# A helical minibinder against a phosphatase-like domain

The target was a beta-lactamase hydrolase-like protein with a phosphatase-like domain, from the Saccharospirillaceae. The sequence used may represent only one domain of that protein.

Target sequence: MIQLIKTLLSGEKAMNWTQIAENYWVAPQLNADDIANAANQGIEVIMCNRPDGEEAGQPSAEEMKQLAGEAGLEFVFLPMQGPNFTEDYVATVKQLNADGRRVLAYCRSGNRSSILYNAATNA

The site combined two loops, Gln81–Phe85 and Cys107–Ser109, with helical surface spanning Glu87–Lys94 and Asn111–Asn122 and the terminal Ala123. Facing it was a 63-residue minibinder with two helices and a short C-terminal tail.

Starting binder: QMSEEEARREAQRRAKYLQLGAQYYKYLKDYNAGKLSKEEERKMYEIWQQLQEGHKKYPESFR

All structures and binding outcomes here were estimated by computation, and none was measured. Each candidate was compared with the incumbent, the best design up to that point, which was at first the starting binder.

## The tail and the helices around it

The first candidate carried Lys26→Glu + Phe62→Val. Lys26, in the binder's first helix, had rested against the target's Ala123. Phe62, in the tail, had packed against target residues Gly82, Pro83 and Ile115 and made a backbone hydrogen bond to Arg112. Introduced into the incumbent, the pair produced a large loss in predicted binding, and no reliable complex emerged. Valine may have been too small to span the surface under the ring, but the charge reversal could also have contributed.

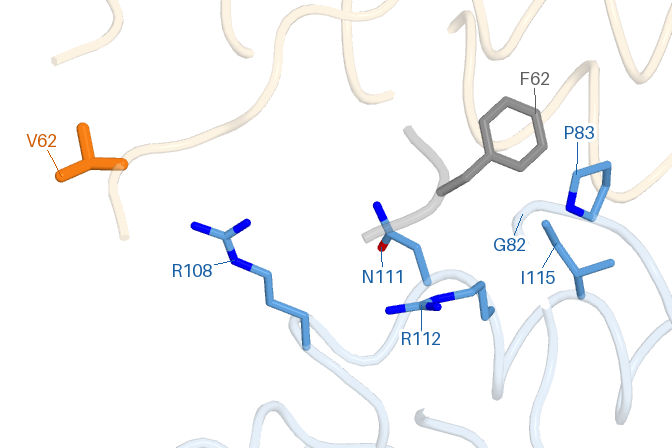
Phe62→Val overlaid on the incumbent's pose near Gly82, Pro83, Arg112 and Ile115, with the old side chain gray, the new one orange and target residues blue. Each close-up shows one of several predicted models, with close polar atoms joined by dashes; the text goes by what most predictions agree on, which may be fewer bonds.

Next came His55→Tyr + Phe62→Ile. His55, in the binder's second helix, had shared the target's Gly82 and Pro83 with Phe62. The computed effect on binding was strongly unfavorable, and the binder could not be placed with confidence. Isoleucine is hydrophobic but lacks a flat face, a possible handicap here, although this candidate alone could not separate the two substitutions.

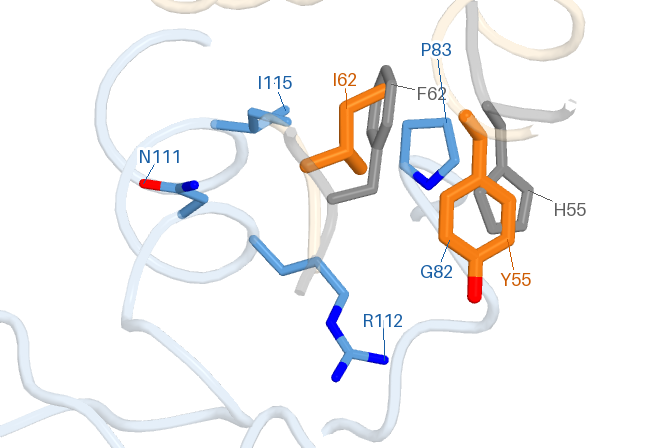
His55→Tyr + Phe62→Ile beside the target's Gly82, Pro83, Asn111, Arg112 and Ile115.

Ser61→Asp altered a tail residue that had formed a backbone hydrogen bond with the target's Asn111. The change seemed to hurt predicted binding. The hydrogen bond survived, and the binder's Tyr24 gained contact with the target's Phe85, so the contacts did not explain the decline.

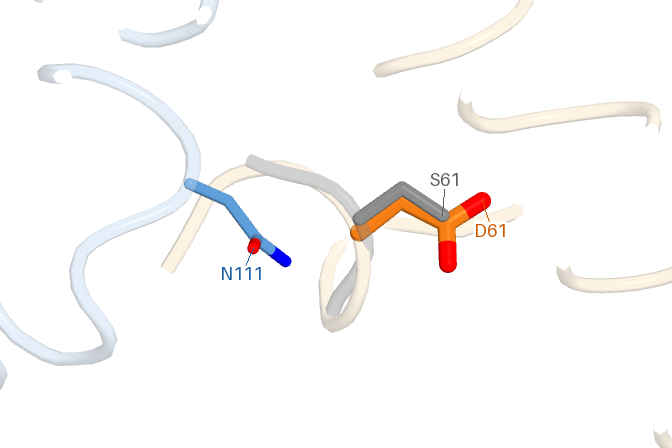
Ser61→Asp beside the target's Asn111.

Tyr25→Trp + Phe62→Tyr enlarged two aromatic residues. Tyr25, in the first helix, had lain against the target's Phe85, Glu87, Val90, Lys94, Ala119 and Ala123, while Phe62 bridged Pro83 and Ile115. Together the substitutions caused a steep fall in modelled binding and left no dependable pose. Either the larger indole or the added hydroxyl might have been hard to accommodate.

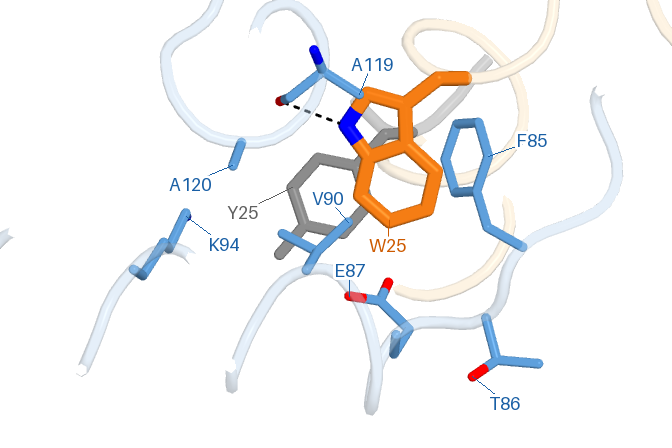
Tyr25→Trp among the target's Phe85, Glu87, Val90, Lys94 and Ala119.

Tyr25→Leu placed an aliphatic residue at the same broad contact, centered on the target's Phe85 and Val90. Its predicted effect was highly unfavorable, with no credible binding arrangement. Hydrophobicity alone appeared insufficient: leucine's short, forked side chain may have lacked the reach or shape to fit this patch.

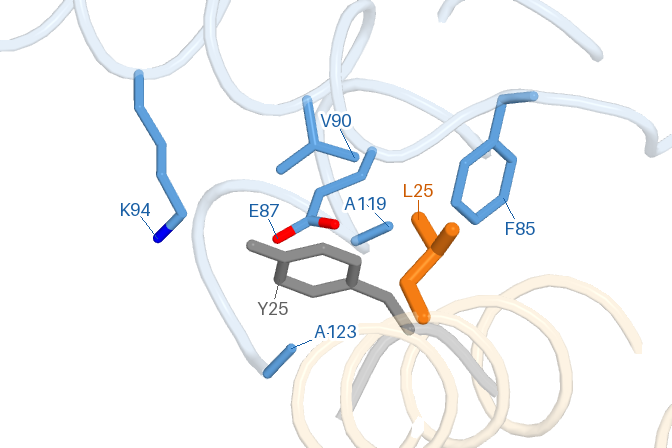
Tyr25→Leu overlaid on the incumbent's pose near the target's Phe85, Glu87, Val90 and Ala123.

Asn32→Asp + Phe62→Asp introduced two carboxylates. The binder's Asn32 had hydrogen-bonded to the target's Glu87, and Phe62 had covered Gly82, Pro83 and Ile115. The changes seemed to hurt badly, as the prediction no longer settled on a complex. Both were plausible culprits, since one would set like charges together and the other would put a charge against nonpolar surface.

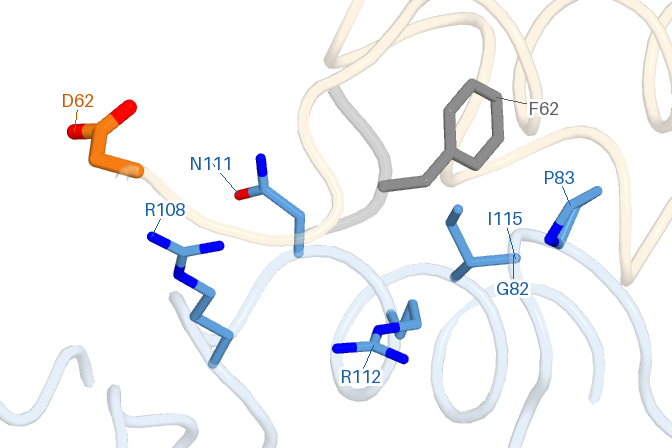
Phe62→Asp overlaid on the incumbent's pose near the target's Gly82, Pro83, Arg112 and Ile115.

## The surface around target residues Arg108 and Asn111

Glu60→Gln neutralized a tail residue that had only grazed the target's Asn111. The substitution produced a gain in predicted binding, and this candidate became the incumbent. Gln60 remained just as peripheral. The binder's Tyr24 picked up contact with the target's Phe85, but that had also happened with Ser61→Asp, so the source of the gain was unclear.

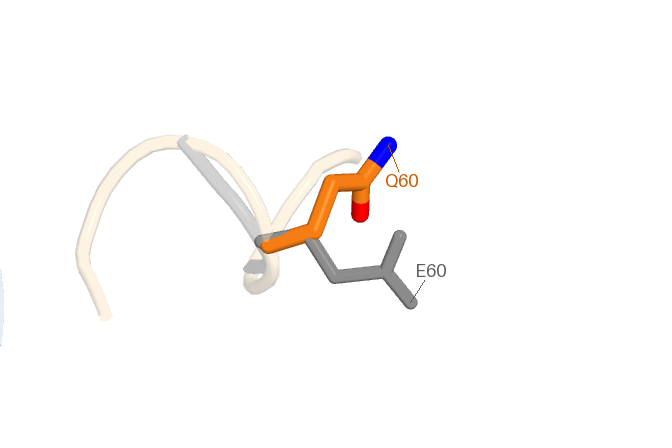
Glu60→Gln, with no target residue near enough to be drawn.

Arg14→Tyr changed a first-helix residue that leaned on the target's Asn111. The computed effect was severely unfavorable, and no trustworthy pose remained. A broad, rigid ring may have fitted this polar edge less easily than a slender, flexible chain.

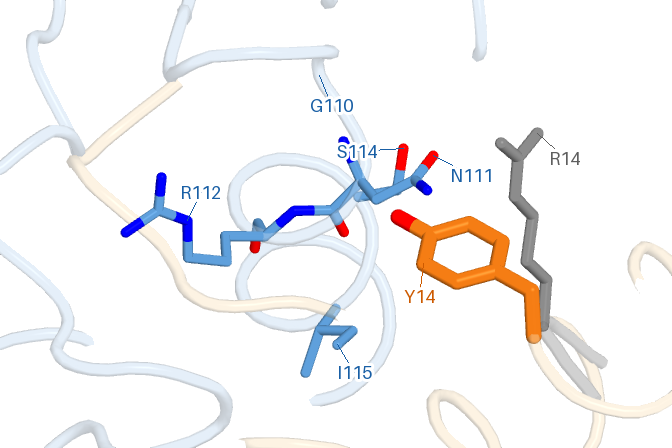
Arg14→Tyr overlaid on the incumbent's pose near the target's Asn111, Arg112, Ser114 and Ile115.

Arg63→Asp reversed the charge of the binder's last side chain. Arg63 had made backbone hydrogen bonds with the target's Arg108, Ser109 and Arg112, while lying against the similarly charged Arg108. The change seemed to help predicted binding and was carried forward with Gln60. Asp63 kept the main-chain pairing with Arg108 and Ser109 and formed a salt bridge to Arg108. Turning repulsion into attraction was the likely reason for the gain.

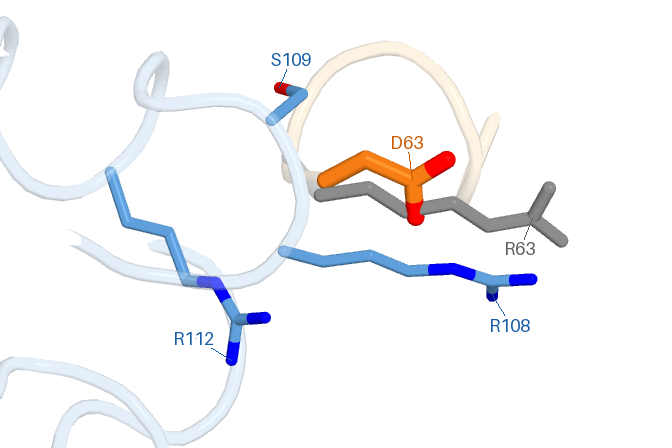
Arg63→Asp beside the target's Arg108, Ser109 and Arg112.

## The Gly82–Pro83 loop and the helical face

His55→Tyr was then tried alone, at the second-helix position covering the target's Gly82 and Pro83. It produced essentially no net change in predicted binding and was not retained. Tyrosine kept both contacts and also reached Gln81, suggesting that either ring could lie along this loop. This tolerance made Phe62→Ile the likelier cause of the loss when the two were paired, although the incumbent had since changed.

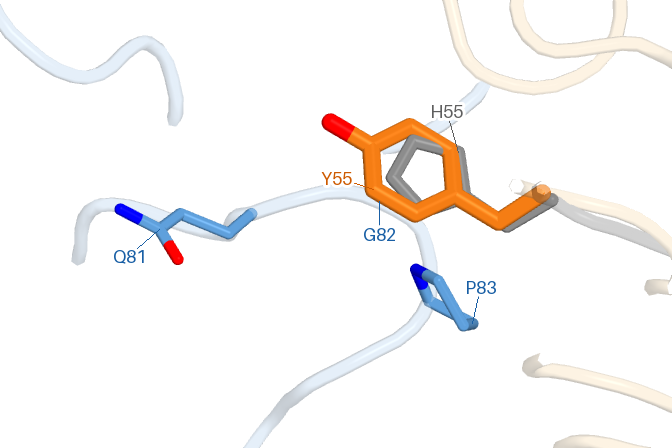
His55→Tyr against the target's Gln81, Gly82 and Pro83.

His55→Glu + Asp63→Arg replaced both the ring over the target's Gly82 and Pro83 and the salt-bridge partner of its Arg108. The modelled effect was strongly unfavorable, with no convincing placement of the binder. Restoring arginine presumably revived the repulsion, yet an earlier incumbent had held its pose with Arg63 and differed from this candidate only at position 55. That implicated glutamate, whose charged tip is a poor match for a proline ring.

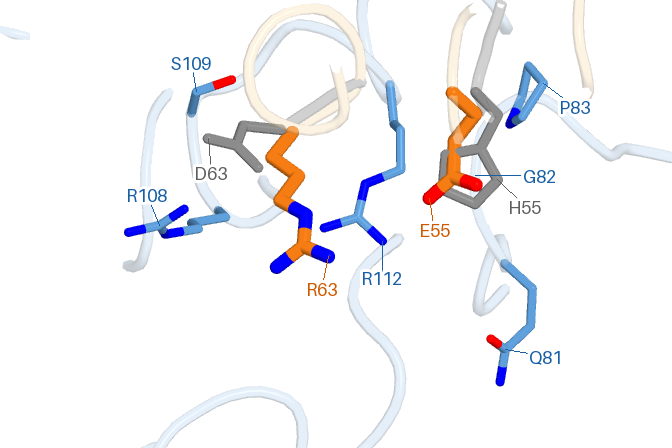
His55→Glu + Asp63→Arg near the target's Gly82, Pro83, Arg108 and Arg112.

Leu28→Ile exchanged isomers at a first-helix position that just brushed the target's Glu87. The change seemed to hurt computed binding. Ile28 made no consistent contact with the target. Branching closer to the backbone may have drawn the side chain away or suited the helix less well, though so faint a contact offered little evidence.

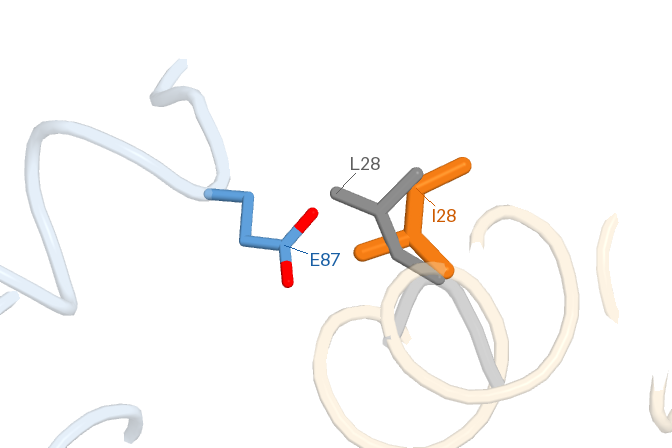
Leu28→Ile near the target's Glu87.

Ala22→Pro fell within the first helix, where alanine had lightly touched the target's Asn118, Ala119, Asn122 and Ala123. It produced a large loss in predicted binding, and the complex became uncertain. Proline cannot donate a backbone hydrogen bond, and it probably distorted the helix between the binder's contact residues Leu18 and Tyr25.

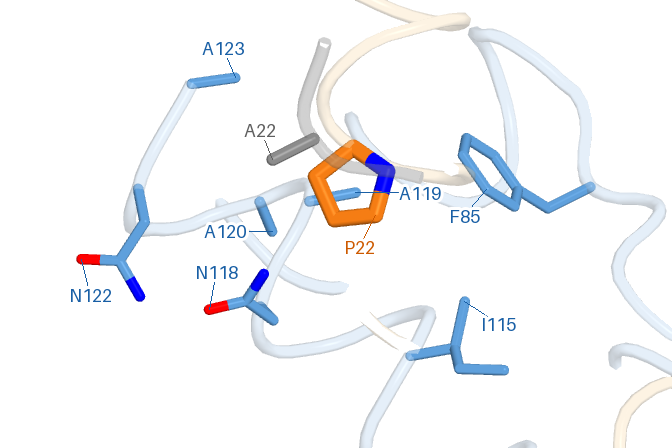
Ala22→Pro overlaid on the incumbent's pose near the target's Asn118, Ala119, Asn122 and Ala123.

Arg14→Gln + His55→Trp altered the binder's contacts with the target's Asn111 and with its Gly82 and Pro83, respectively. The predicted effect was favorable, and both substitutions passed into the new incumbent. Gln14 still lay against Asn111, while Trp55 covered Gln81, Gly82 and Pro83. The indole may have packed more broadly, or glutamine may have helped by removing positive charge near the target's arginines. Neither was tested alone, and tyrosine had reached Gln81 without benefit, so neither could be given the credit.

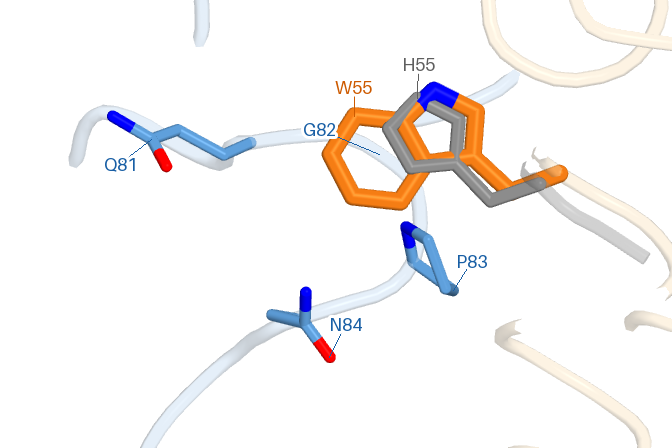
His55→Trp beside the target's Gln81, Gly82, Pro83 and Asn84.

Tyr25→Met replaced the ring that now touched the target's Phe85, Glu87, Val90, Lys94 and Ala123. The change seemed to do little to predicted binding, and Tyr25 was kept. Methionine preserved all of these contacts except Lys94. The binder's Ala22 and Lys26 gained packing against the target's Asn122 and Ala123, respectively, while its Lys29 came near the like-charged Lys94. An unbranched, flexible chain could apparently follow this surface where leucine had not, although the two were tried in different incumbents.

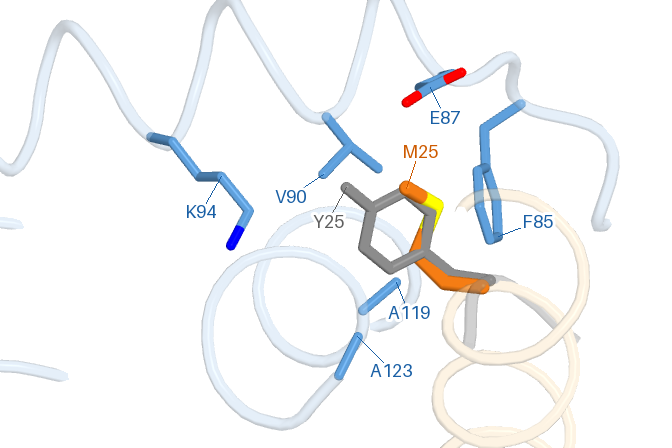
Tyr25→Met among the target's Phe85, Glu87, Val90, Lys94 and Ala123.

Leu51→Lys changed a second-helix residue that packed against the target's Pro83. The computed effect on binding was sharply unfavorable, and no well-defined complex was obtained. Lysine probably brought a charge that needed water into a nonpolar contact.

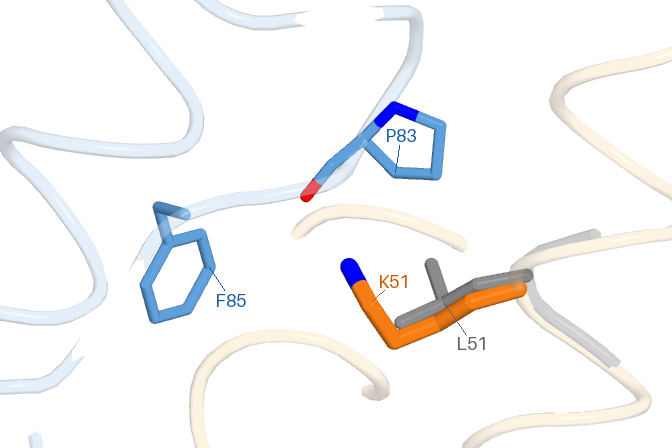
Leu51→Lys overlaid on the incumbent's pose near the target's Pro83 and Phe85.

## The interface as a whole

The best design carried Arg14→Gln + His55→Trp + Glu60→Gln + Arg63→Asp. It was predicted to bind far better than the starting binder, with a confidently modelled interface.

Final binder: QMSEEEARREAQRQAKYLQLGAQYYKYLKDYNAGKLSKEEERKMYEIWQQLQEGWKKYPQSFD

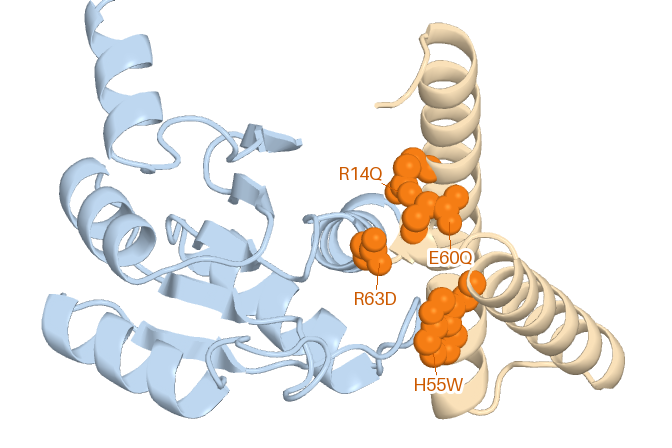
The final complex, with the target pale blue, the binder pale orange and the side chains that differ from the start as orange spheres.

The predictions favored nonpolar and ring-bearing side chains around the target's Gly82 and Pro83, supplied by the binder's Leu51, Trp55 and Phe62. Every candidate that placed a charge at one of these positions lost its pose. So did every candidate that replaced Phe62, though always alongside a second substitution. At the target's Arg108, the models preferred an acidic residue 63 to a basic one, with its backbone paired to Arg108 and Ser109.

Along the first helix, the predictions favored tyrosine or methionine over leucine at position 25, facing the target's Phe85 and Val90. They also favored leucine over isoleucine at 28, alanine over proline at 22, and a flexible polar residue over tyrosine at 14. In the tail, neutral Gln60 and Ser61 did better than their acidic alternatives, so the benefit of negative charge appeared specific to position 63. The binder's Leu18 against the target's Ser114, Ile115 and Asn118, and its hydrogen bonds from Asn32 to Glu87 and from Gln52 to Asn84, were present in both the starting and final models, but their individual worth was never tested.